Designing a minibinder for a cyclic nucleotide-binding domain-containing protein

The target is a cyclic nucleotide-binding domain-containing protein from the Terrabacteria group.

Target sequence: MATSEAIDLLSKVPLFSECSPREIEAISRTAKEVSHREGDVLAREGEAGIGFFMILDGTALVEVGGSERASLREGDFFGEISLLDEGPRTATVRAETPVRLLAIPAWTFKGLLEQYPSMAVKMLKVVAGRLRAASEDVTH

Starting binder sequence: DPLIEEVKALIEEAKVSPPEMSGRILANFIRVLYKLAEKYKNDKEKREELLRLHDEGVSIFERKVKMLQ

Every structure and binding outcome here is a prediction from computer models of the complex, with nothing measured.

The first round changes the binder's Leu26 to Phe in helix 2 and Leu51 to Met in helix 3, and predicted binding is weaker. Phe26 keeps the target's Pro117 and Ala120 but loses Val121, while Met51 adds Ala128 to its target neighbours Leu131 and Arg132. New contacts appear elsewhere too, so touching more of the target is no guarantee of a better fit. The starting design remains the baseline.

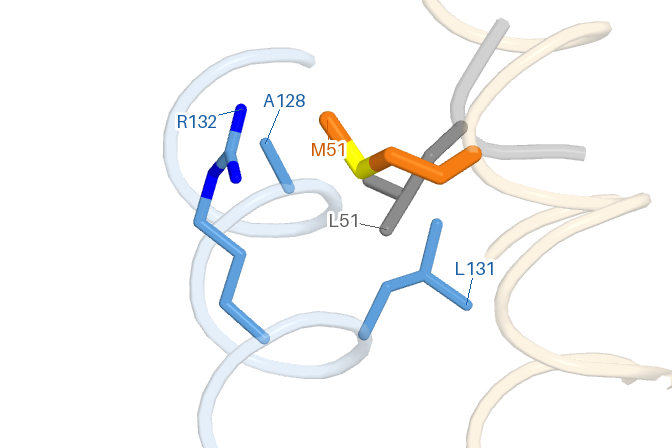
Leu51 to Met beside target Ala128, Leu131 and Arg132, with the old side chain gray, the new one orange and target residues blue. Each close-up shows one of several predicted models, with close polar atoms joined by dashes; the text goes by what most predictions agree on, which may be fewer bonds.

Next come Arg24 to Asn and Lys35 to Ser, both in helix 2. The modelled interface deteriorates. Asn24 gains a hydrogen bond to the target's Glu114, and Ser35 replaces a salt bridge to the target's Asp85 with a hydrogen bond. Removing positive charge near acidic residues is a plausible cost, though the two mutations cannot be separated. Neither is kept.

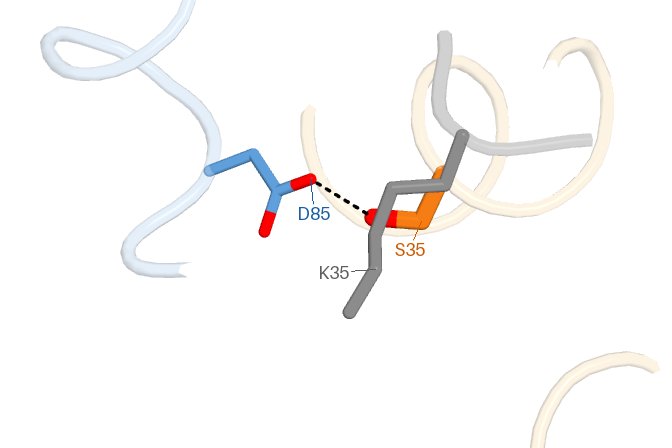
Lys35 to Ser beside target Asp85.

Leu51 to Phe and Leu68 to Arg, both in helix 3, are predicted to destabilize the complex severely. Leu51 lies against the target's Leu131 and Arg132, whereas Leu68 only grazes its Pro117. The mutant cannot be placed reliably on the target, so there are no new contacts to interpret, and the baseline stands.

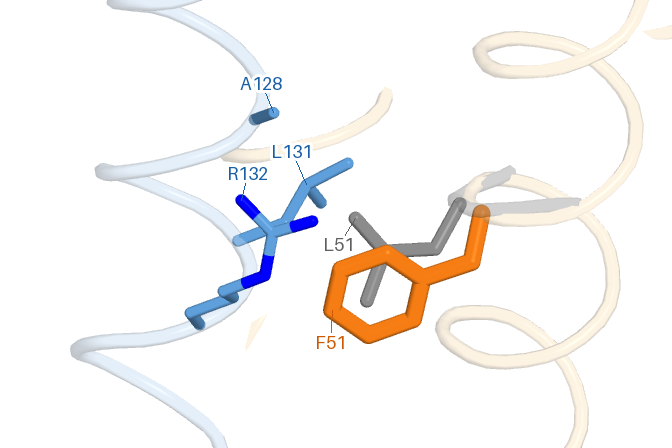
Leu51 to Phe with target Ala128, Leu131 and Arg132.

With Tyr34 to Trp in helix 2 and Val58 to Leu in helix 3, the binder is predicted to bind much more tightly. Tyr34 touches the target's Ile81 and hydrogen bonds to its Arg130. Trp gives up that bond but keeps both neighbours and spreads onto Leu15, Glu80 and Val127. Leu58 retains the target's Leu124 and reaches Lys125. Both larger side chains probably bury more nonpolar surface, although their shares of the gain are unknown. This pair enters the baseline.

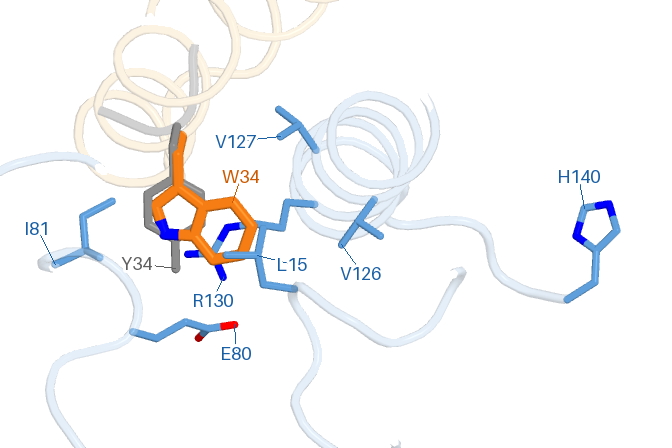
Tyr34 to Trp among target residues including Leu15, Glu80, Ile81, Val127 and Arg130.

Arg24 to His and Leu33 to Met, both in helix 2, are together predicted to be harmful. His24 still meets the target's Glu114, but histidine is usually uncharged and may complement it less well. Position 33 stays marginal, shifting from the target's Leu124 and Val127 to Val127 and Leu131. The binder's Ile30 also loses the target's Met123. Both mutations are dropped.

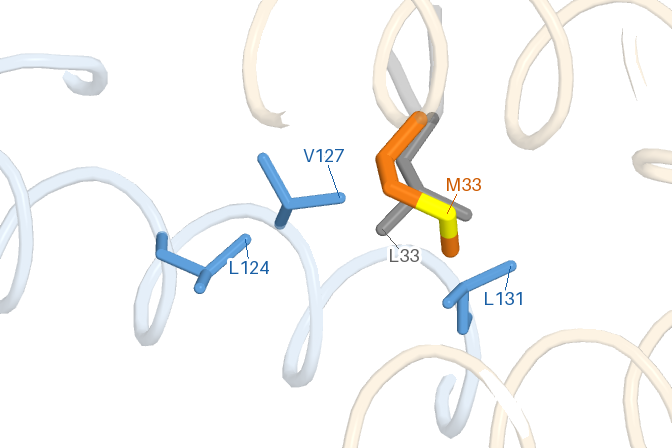
Leu33 to Met near target Leu124, Val127 and Leu131.

Changing Lys35 to Arg in helix 2 leaves predicted binding about the same. Arginine preserves the salt bridge to the target's Asp85, which suggests that either positive side chain can serve here. The baseline keeps Lys35.

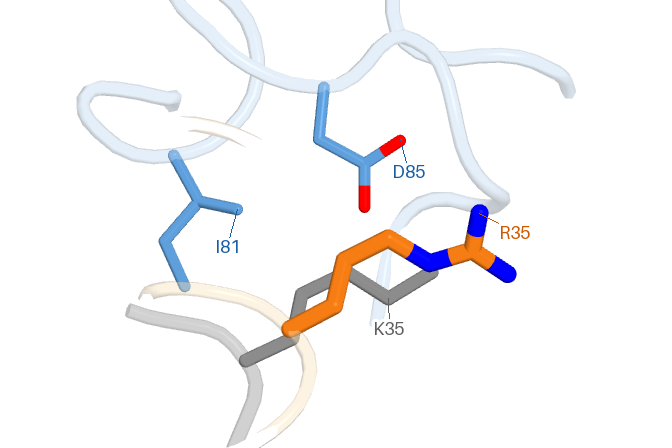
Lys35 to Arg near target Ile81 and Asp85.

The next round pairs Glu38 to Ala in helix 2 with Leu50 to Val in helix 3, and the binder is predicted to bind more weakly. Alanine cannot make Glu38's salt bridge to the target's Arg130. Val50 still touches the target's Leu131, but with a shorter side chain. Either loss could matter, and a new salt bridge from the binder's Asp55 to the target's Arg132 does not rescue the pair, which is discarded.

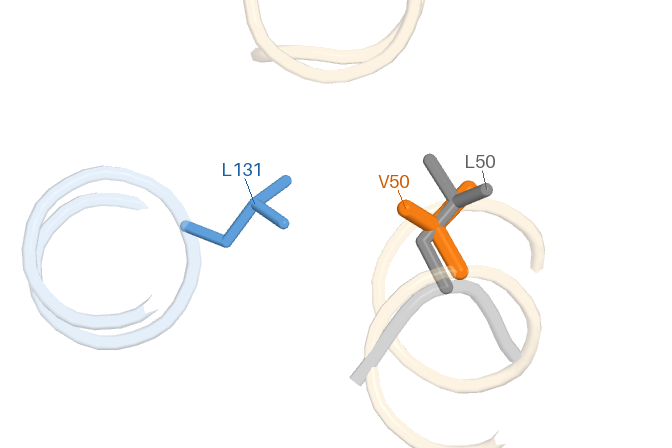
Leu50 to Val beside target Leu131.

Leu68 to Phe, at the end of helix 3, is predicted to destabilize the complex. Leucine only brushes the target's Pro117, and phenylalanine finds no lasting partner. So small a change in contacts does not explain the result. Leu68 stays.

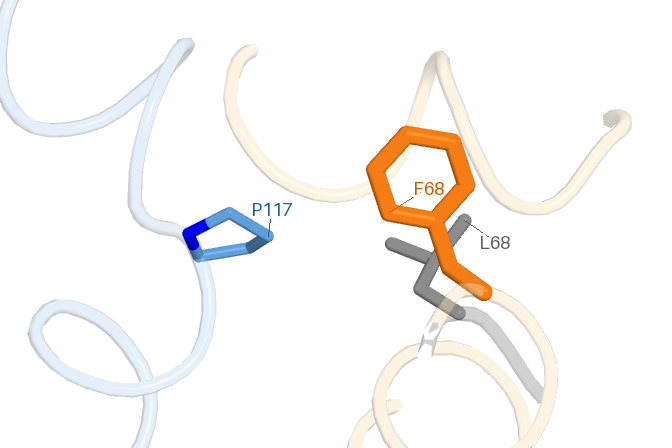
Leu68 to Phe near target Pro117.

When Arg24 to Met and Phe29 to Trp are combined in helix 2, predicted binding is far weaker. Each keeps its target neighbour, Glu114 and Leu124 respectively. However, the binder's Leu26 and Leu58 both lose Leu124, and its His54 loses a hydrogen bond to that residue's backbone. The bulky tryptophan may be crowding its neighbours off this spot, though the missing charge at 24 could contribute. The baseline is unchanged.

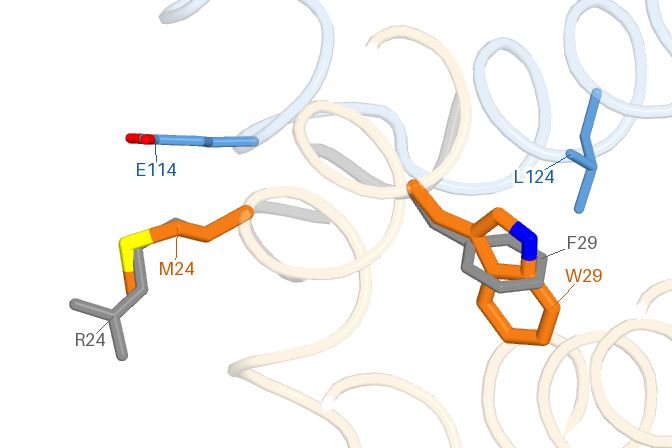
Arg24 to Met and Phe29 to Trp with target Glu114 and Leu124.

Ala27 to Met in helix 2 is predicted to be helpful. Alanine hardly reaches the target's Leu84 and Leu113. Methionine settles against both and extends to Lys110 and Glu114, whose side chains have nonpolar stretches below their charged tips. A long, flexible residue seems to fill space that alanine leaves empty, and Met27 joins the baseline.

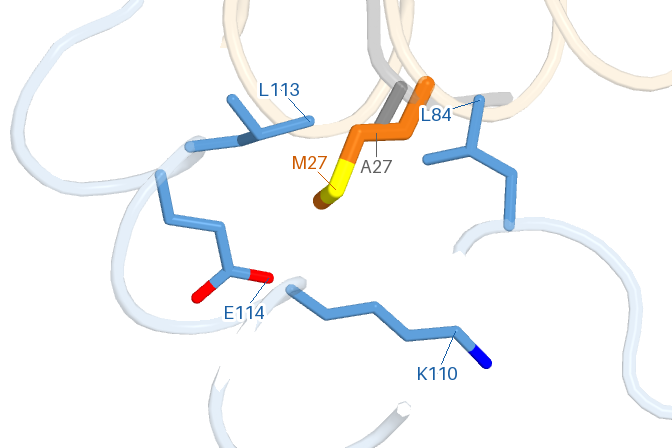
Ala27 to Met among target Leu84, Lys110, Leu113 and Glu114.

On changing Arg31 to Asn in helix 2, the modelled interface deteriorates. Arginine lies along the target's Leu84 and Asp85, while the shorter, neutral asparagine reaches only Asp85. Both length and positive charge may be useful here, so a simple polar substitute falls short. Arg31 is retained.

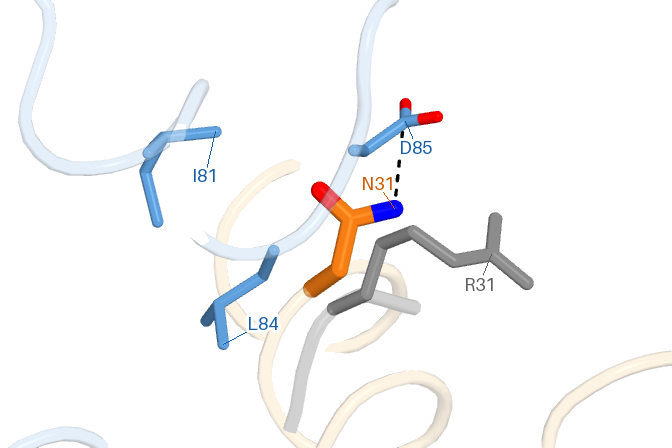
Arg31 to Asn near target Ile81, Leu84 and Asp85.

Leu26 to Asp in helix 2 is predicted to be very harmful. In the baseline, leucine covers the target's Ala120, Val121 and Leu124, whereas aspartate keeps only Ala120. Placing a charge against this hydrophobic patch probably strips it of water without offering a partner. The binder's Met27, Leu58 and Val65 also lose contacts, and the mutation is rejected.

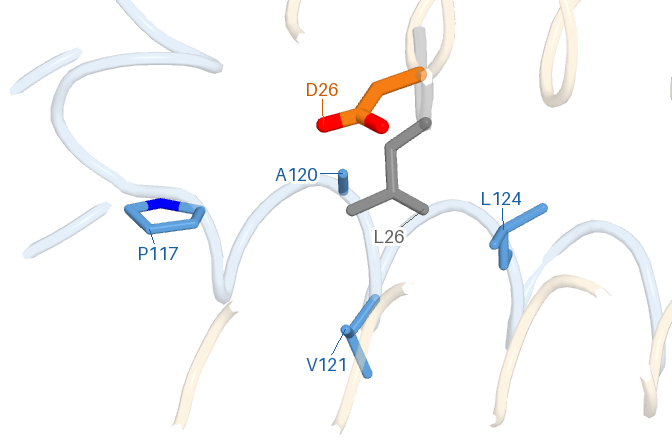
Leu26 to Asp with target Pro117, Ala120, Val121 and Leu124.

Phe29 to Leu and Leu33 to Phe, a turn apart in helix 2, are predicted to stabilize the complex. Leu29 keeps the contact with the target's Leu124. Phe33 remains only lightly engaged, adding a glancing contact with Leu131 to those with Leu124 and Val127 on the target. Moving the ring along the helix may improve the fit, but the contacts offer little explanation. Both mutations are carried forward.

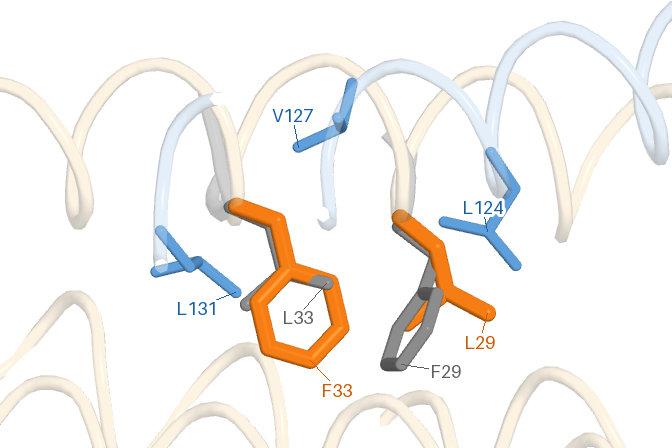
Phe29 to Leu and Leu33 to Phe near target Leu124, Val127 and Leu131.

Leu29 to Met, again in helix 2, is predicted to be harmless, with no clear gain. Methionine rests against the target's Leu124 as leucine does, so a medium-sized hydrophobic residue appears sufficient. The baseline keeps Leu29.

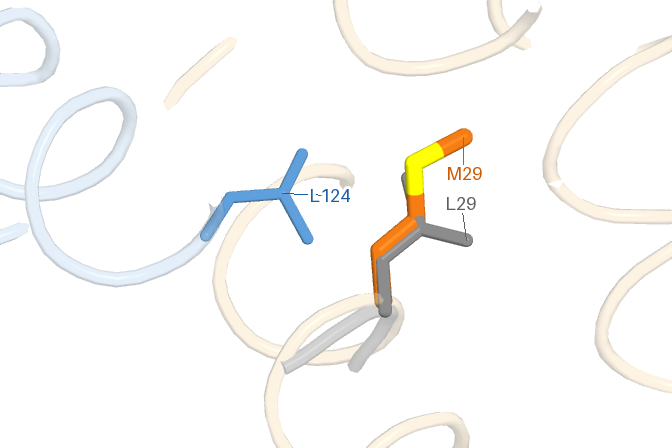
Leu29 to Met beside target Leu124.

Predicted binding is essentially unchanged by Leu58 to Met in helix 3. Both side chains meet the target's Leu124 and Lys125. The binder's Glu62 loses its salt bridge to Lys125 with no evident net cost, which cautions against assuming that every salt bridge is essential. Leu58 stays.

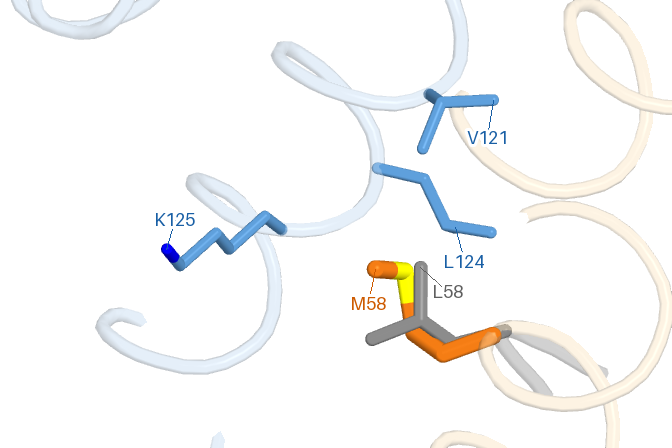
Leu58 to Met near target Val121, Leu124 and Lys125.

With Ile30 to Phe in helix 2, the binder is predicted to bind much more weakly. Isoleucine nestles among the target's Leu84, Ala120, Met123 and Leu124. The ring keeps Leu84 and Met123 but trades Ala120 and Leu124 for Leu15 and Val127, and the binder's Met27 loses the target's Glu114. The site is hydrophobic, yet its shape apparently suits the smaller, branched residue. Ile30 is retained.

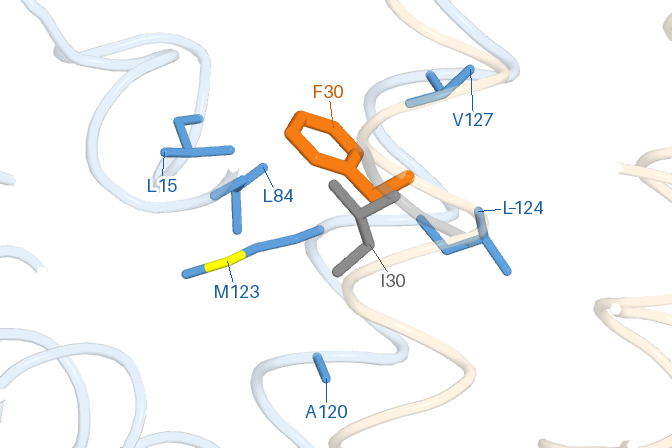
Ile30 to Phe among target Leu15, Leu84, Ala120, Met123, Leu124 and Val127.

Arg31 to Glu in helix 2 makes predicted binding weaker. Glutamate still touches the target's Leu84 and Asp85, but puts a negative charge close to the aspartate, where repulsion is likely. Asparagine and glutamate both fare worse than arginine, consistent with a preference for a long, positive side chain. The baseline keeps Arg31.

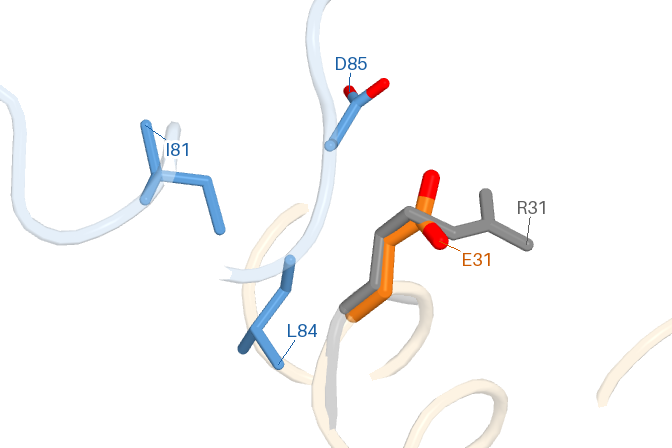
Arg31 to Glu near target Ile81, Leu84 and Asp85.

The best design overall carries Ala27 to Met, Phe29 to Leu, Leu33 to Phe, Tyr34 to Trp and Val58 to Leu. It is predicted to bind much more tightly than the starting design, and its interface is modelled with confidence.

Final binder sequence: DPLIEEVKALIEEAKVSPPEMSGRILMNLIRVFWKLAEKYKNDKEKREELLRLHDEGLSIFERKVKMLQ

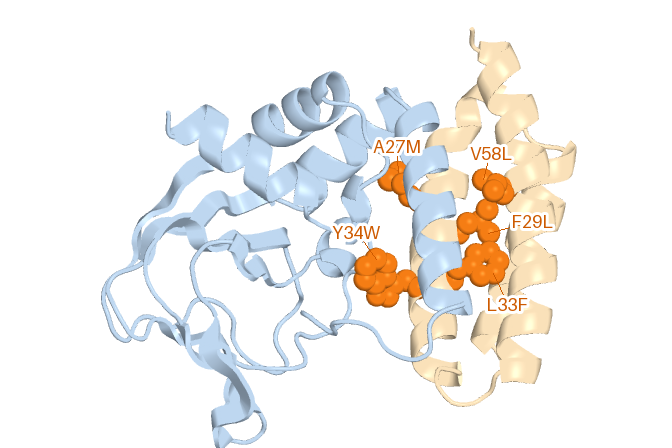
The whole final complex, with the target pale blue, the binder pale orange and side chains that differ from the start as orange spheres.

The predictions favor a closely fitted hydrophobic face on binder helices 2 and 3. Leu26, Ile30, and Leu or Met at 29 and 58 surround the target's Leu124, while the binder's His54 hydrogen bonds to its backbone. The binder's Leu50 and Leu51 cover the target's Leu131, whose backbone accepts a hydrogen bond from binder Arg47. Larger side chains are favored where there seems to be room: Met27 by the target's Leu84 and Leu113, and Trp34 by its Leu15 and Ile81. The support for Trp34 comes only together with Leu58, and that for Phe33 only with Leu29.

Around this face, the predictions favor complementary charges: binder Arg31 and Lys or Arg at 35 near the target's Asp85 and, on evidence from paired mutations only, binder Arg24 near the target's Glu114 and Glu38 near its Arg130. They argue against acidic residues at binder positions 26 and 31, Asn at 31, and Phe at 30 or 68. Phe at 26 or 51 and Trp at 29 also call for caution, though each is tried only alongside another mutation.